# Nanobody variants against an antibiotic biosynthesis monooxygenase

The target is an antibiotic biosynthesis monooxygenase from Actinomycetes.

Target sequence: MTDVREPTVRTWSATADAEGAGNYIRYFTGTLLPELRKLPGFEGAYLLRRDLDGNGTVELTAHTFWASPAAIRAFAGDDITVAIVEPEARAMLLEFDRAATHRSVAADARG

Starting nanobody, numbered sequentially along the chain: DVQLVESGGGLVQAGGSLRLSCAASGFTFDDDRMYWGRQAPGKGREWVSGINVANTNTAYAKSVKGRFTISRDNAKNTLYLQMNNLKPEDTALYYCARRVPTNGDKYYWGQGTQVTVSS

Every structure and binding outcome here is a computed prediction, not a measurement.

## Variant 1

The nanobody mutations are Ala59 to Lys in CDR2 and Asn103 to Gly in CDR3. Ala59 rests against target Glu88, while Asn103 grazes target Arg73 and Ala74.

This variant is predicted to bind much more weakly than the start, with no reliable pose. Lysine may crowd the interface, or glycine may loosen the loop.

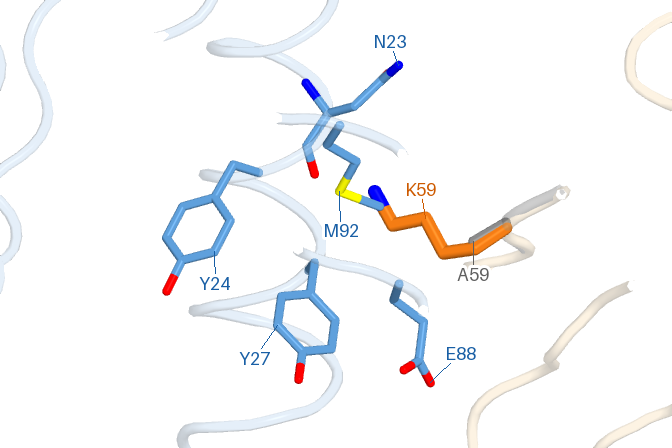
Ala59 to Lys overlaid on the starting pose near target Tyr27, Glu88 and Met92, with the old side chain gray, the new orange and target residues blue. In every panel, a dashed line is a polar contact in that particular model; the text counts only contacts that most of the models share.

## Variant 2

CDR3 takes Pro101 to Ile and Asp105 to Gly. Neither original residue touches the target consistently.

The variant is predicted to bind more tightly and becomes the best design so far. Ile101 lies against target Glu35 and Phe75, and Gly105 brushes Phe75. Nanobody Asp31 and Tyr35 gain hydrogen bonds, though some polar contacts disappear elsewhere. Added nonpolar packing could explain the gain, as could less negative charge near an acidic surface.

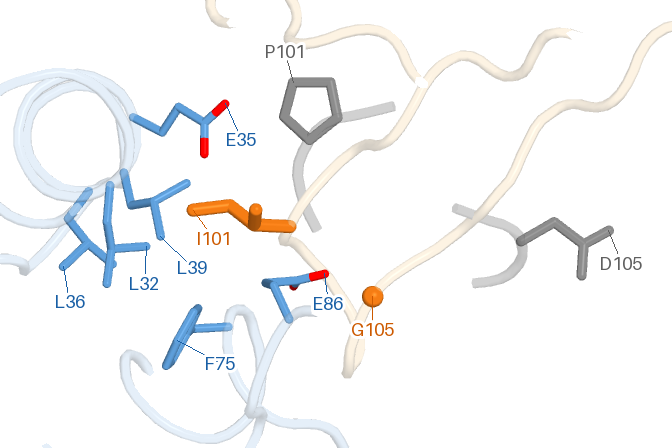
Pro101 to Ile and Asp105 to Gly, with target Glu35, Leu39 and Phe75.

## Variant 3

Asn52 to Asp and Asn57 to Asp alter CDR2. Asn52 hydrogen-bonds to the target's Gly30 backbone and touches Thr31; Asn57 bonds to its Arg26 backbone and Thr31.

Predicted binding is far weaker, and no dependable pose emerges. Aspartate lacks asparagine's hydrogen-bond donor, so it probably suits backbone carbonyls poorly.

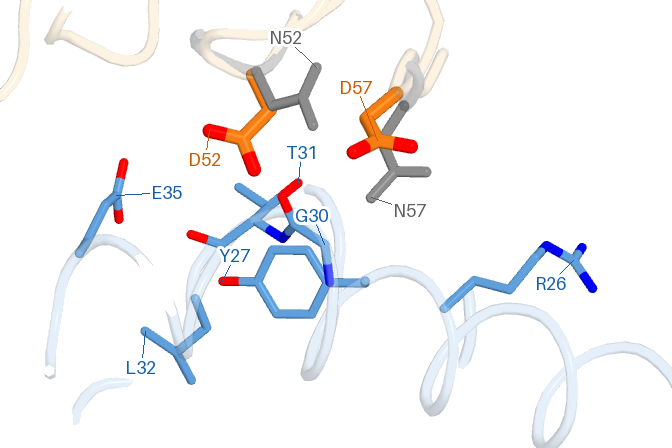
Asn52 to Asp and Asn57 to Asp overlaid on the earlier pose, near target Arg26, Gly30 and Thr31.

## Variant 4

Asp31 to Glu in CDR1 accompanies Asn52 to Asp. The Asp31 backbone hydrogen-bonds to target Lys38, and Asn52 meets target Gly30 and Thr31.

The nanobody is predicted to bind much more weakly and cannot be placed with confidence. Asp52, shared with variant 3, is the likelier cause, though it is not isolated.

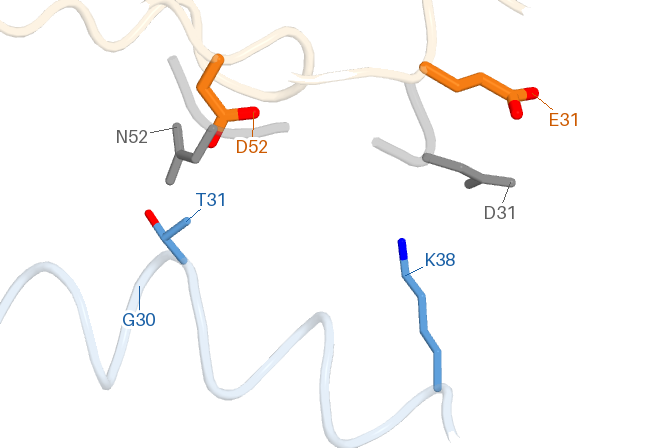
Asp31 to Glu and Asn52 to Asp, with target Gly30, Thr31 and Lys38.

## Variant 5

This variant combines Tyr35 to His in CDR1 with Asn52 to His. Tyr35 hydrogen-bonds to target Glu86 and Glu88 and leans on Pro87; Asn52 contacts target Gly30 and Thr31.

Modelled binding weakens sharply, leaving the pose uncertain. Histidine may be too short to replace tyrosine, or too bulky to replace asparagine.

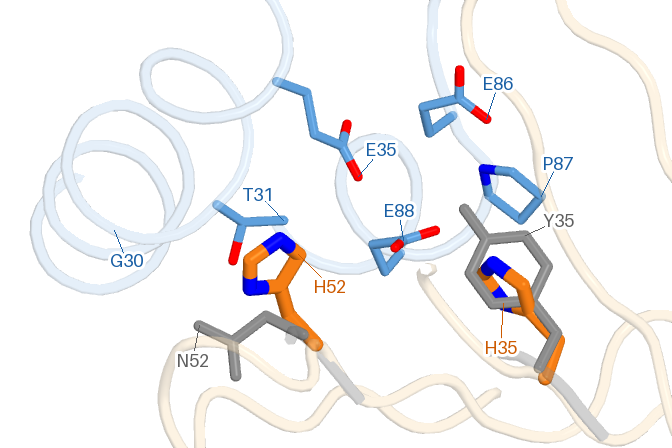
Tyr35 to His and Asn52 to His, with target Thr31, Glu86 and Glu88.

## Variant 6

The mutations are Arg99 to Asn and Asn103 to Leu, both in CDR3. Arg99 forms a salt bridge with target Glu86. In the best design so far, Asn103 pairs backbone to backbone with target Ala74 and Phe75.

The variant is predicted to bind far more weakly, without a credible pose. Losing the positive charge beside Glu86 is a plausible reason, although leucine may contribute.

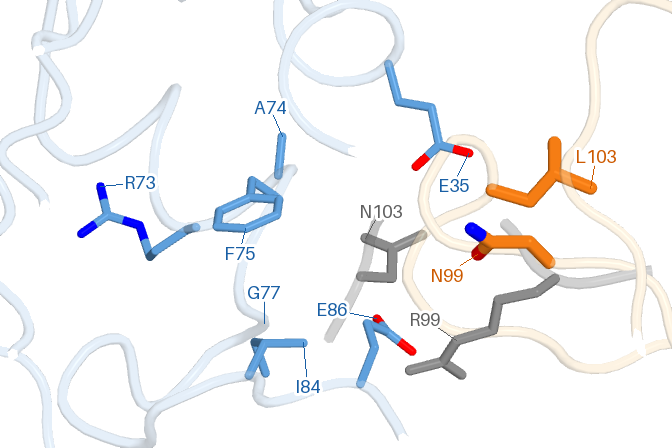
Arg99 to Asn and Asn103 to Leu overlaid on the earlier pose, near target Ala74, Phe75 and Glu86.

## Variant 7

Arg33 to Asn in CDR1 comes with Ile101 to Leu. Arg33 forms salt bridges with target Glu35 and Glu88 and hydrogen-bonds to Tyr27. Ile101 touches target Glu35 and Phe75.

Much weaker binding is predicted, and the pose is unresolved. Asparagine has neither arginine's charge nor its reach, which probably matters more than the conservative leucine swap.

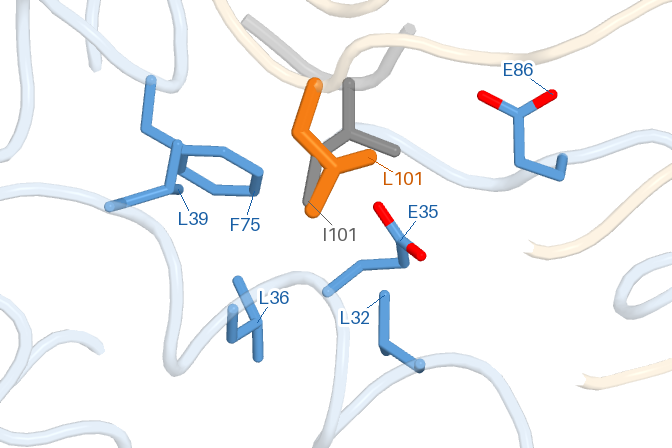
Ile101 to Leu, with target Glu35, Leu39 and Phe75.

## Variant 8

Asn103 to Gly and Gly104 to Tyr change neighbouring CDR3 residues. Both hydrogen-bond through their backbones to target Phe75, and Asn103 also to Ala74.

This design is predicted to bind more weakly. Tyr104 reaches target Gly77 and Gly103 still holds Ala74, but the backbone bonds to Phe75 vanish. That pairing may need a conformation that glycine at 104 adopts more easily.

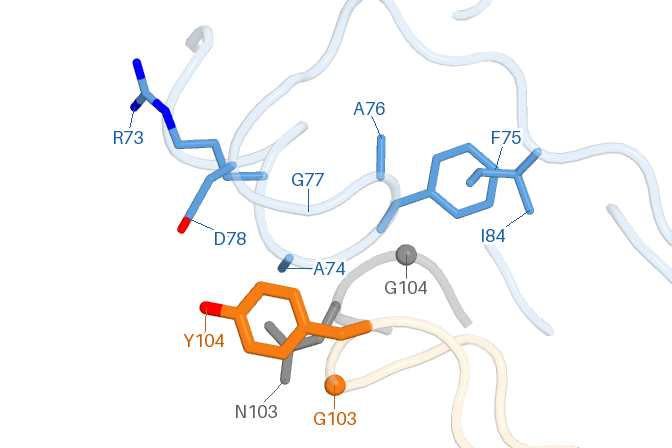
Asn103 to Gly and Gly104 to Tyr, with target Ala74, Phe75 and Gly77.

## Variant 9

The nanobody takes Asn57 to Asp and Thr102 to Ser. Asn57 hydrogen-bonds to the target's Arg26 backbone and Thr31, while Thr102 skims target Leu39, Ala74 and Phe75.

Predicted binding is much weaker. Ser102 keeps the same light contacts. Asp57 retains Thr31 but loses Arg26, and nanobody Asn52 loses its bond to target Gly30. As in variant 3, a carboxylate seems unwelcome beside this helix backbone.

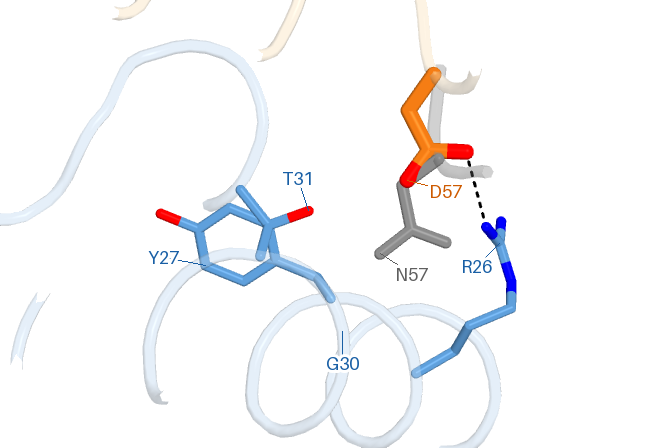
Asn57 to Asp, with target Arg26, Gly30 and Thr31.

## Variant 10

CDR2 receives Asn55 to Gly and Asn57 to Phe. Asn55 has no lasting target contact, whereas Asn57 hydrogen-bonds to target Arg26 and Thr31.

The result is predicted to bind more tightly, so both mutations join those of variant 2 in the best design so far. Phe57 nestles against target Arg26, Tyr27 and Met92, suggesting that aromatic packing outweighs the lost hydrogen bonds. Gly55 makes no regular contact but may help the loop turn.

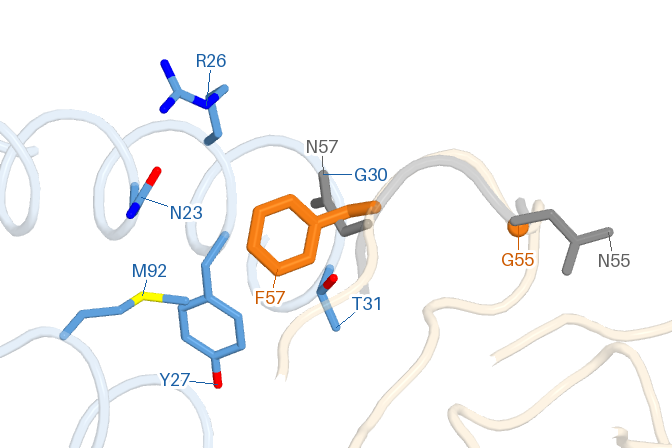
Asn55 to Gly and Asn57 to Phe, with target Arg26, Tyr27 and Met92.

## Variant 11

Arg33 to Lys and Tyr35 to Lys modify CDR1. Between them, the original residues engage target Tyr27, Thr31, Glu35 and Glu86 through Glu88.

The variant is predicted to bind far more weakly. Both lysines form salt bridges with target glutamates, but neither keeps the contacts with Tyr27, Thr31 or Pro87. Charge alone apparently cannot replace the packing and hydrogen bonding of flat side-chain groups.

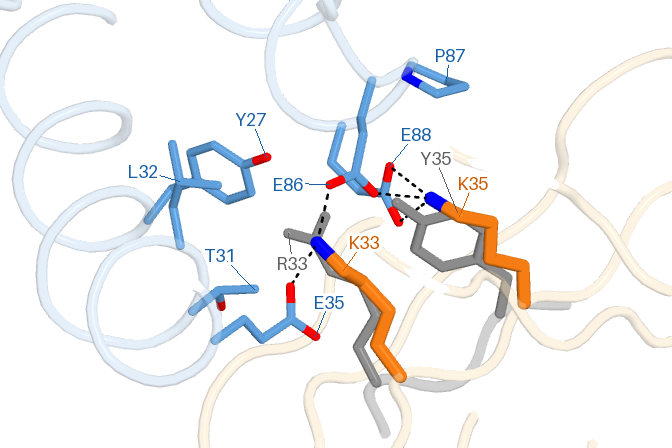
Arg33 to Lys and Tyr35 to Lys, with target Tyr27, Glu35, Glu86 and Glu88.

## Variant 12

Here the nanobody carries Asn52 to Asp and Ile101 to Val. Asn52 sits against target Gly30 and Thr31, and Ile101 against target Glu35 and Phe75.

Computed binding weakens greatly. Val101 preserves those contacts and adds target Leu39, while Asp52 bonds to Thr31 but releases the Gly30 backbone. The missing donor at 52 is again the likelier explanation.

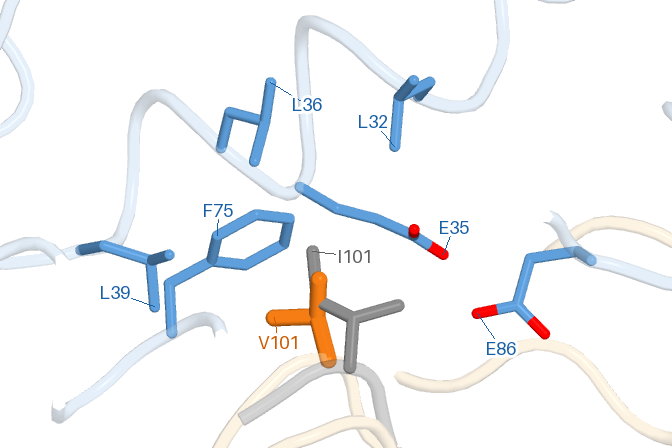
Ile101 to Val, with target Glu35, Leu39 and Phe75.

## Variant 13

Arg33 to His and Tyr35 to Lys replace the CDR1 residues that contact target Tyr27, Glu35, Glu86 and Glu88.

This pair is predicted to bind much more weakly and yields no trustworthy pose. Histidine, short and mostly neutral, probably cannot span the glutamates, and lysine lacks tyrosine's ring.

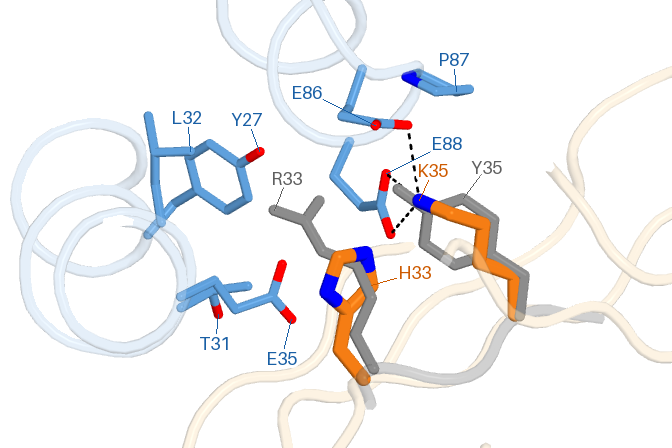
Arg33 to His and Tyr35 to Lys, with target Tyr27, Glu35 and Glu88.

## Variant 14

The nanobody mutations are Asn52 to Leu and Asn103 to Trp. Asn52 hydrogen-bonds to the target backbone at Gly30, and Asn103 at Ala74 and Phe75.

Far weaker binding is expected. Trp103 maintains the backbone pairing, while Leu52 touches target Tyr27, Thr31 and Glu88 but forfeits the Gly30 bond. That loss may be responsible, though tryptophan's bulk cannot be excluded.

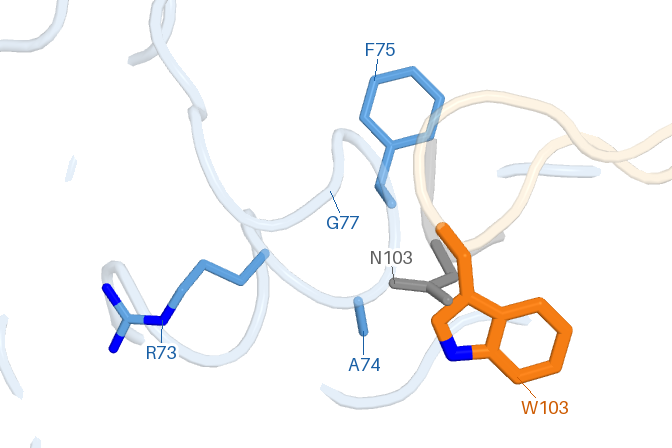
Asn103 to Trp, with target Arg73, Ala74 and Phe75.

## Variant 15

CDR3 takes Ile101 to His and Thr102 to Met. Ile101 rests on target Glu35 and Phe75, and Thr102 grazes target Leu39, Ala74 and Phe75.

The variant is predicted to bind more weakly. His101 gains a hydrogen bond to target Glu86 but leaves Glu35, and Met102 makes only glancing contact. Nanobody Asn103 loses its bond to Phe75, suggesting that the larger residues shift the loop.

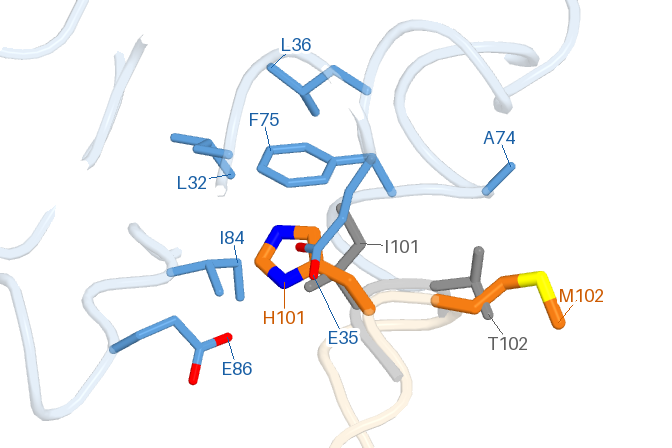
Ile101 to His and Thr102 to Met, with target Glu35, Phe75 and Glu86.

## Variant 16

Asp31 to Glu is paired with Asn103 to Gly. These nanobody residues hydrogen-bond through their backbones, Asp31 to target Lys38 and Asn103 to target Ala74 and Phe75.

Predicted binding is about unchanged, and neither mutation is kept. Glu31 only brushes Lys38, while Gly103 preserves the pairing, so the side chain at 103 appears dispensable. This points toward Lys59 and Tyr104 as the liabilities in variants 1 and 8.

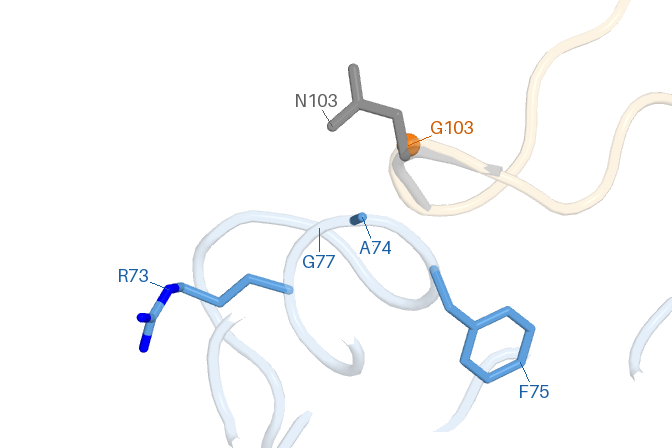
Asn103 to Gly, with target Arg73, Ala74 and Phe75.

## What the target wants from a binder

Variant 10 is the best overall and is predicted to bind far more tightly than the start. It carries Asn55 to Gly, Asn57 to Phe, Pro101 to Ile and Asp105 to Gly.

Final sequence: DVQLVESGGGLVQAGGSLRLSCAASGFTFDDDRMYWGRQAPGKGREWVSGINVAGTFTAYAKSVKGRFTISRDNAKNTLYLQMNNLKPEDTALYYCARRVITNGGKYYWGQGTQVTVSS

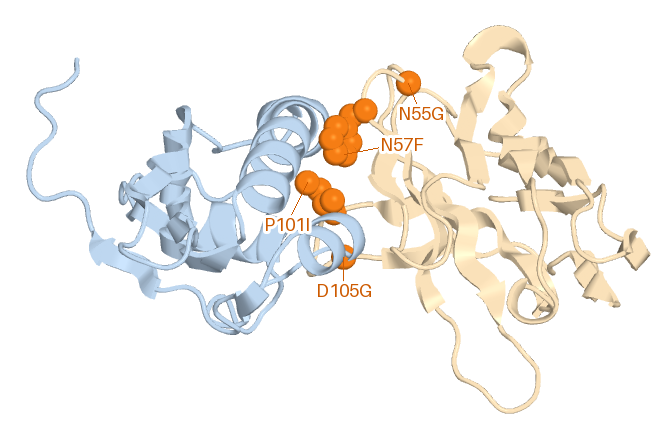
The final complex, with the target pale blue, the nanobody pale orange and mutated side chains as orange spheres.

The predictions favor nanobody Arg33, Tyr35 and Arg99 facing target Glu35, Glu86 and Glu88, combining charge, hydrogen bonds and packing. Framework Trp47 and a small residue at nanobody position 59 fit alongside. They also favor hydrophobic side chains nearby: Phe57 against target Tyr27 and Met92, and Ile101 against target Phe75. The nanobody's Asn52 supplies a compact hydrogen-bond donor for target Gly30, and its Gly104 appears to permit backbone pairing with Phe75.

Because mutations come in pairs, these individual preferences are inferences. The predictions argue against acidic residues at nanobody positions 52 and 57, bulk at 52, 59 or 104, removing the charge at 33 or 99, and treating lysine as a substitute for Arg33 and Tyr35.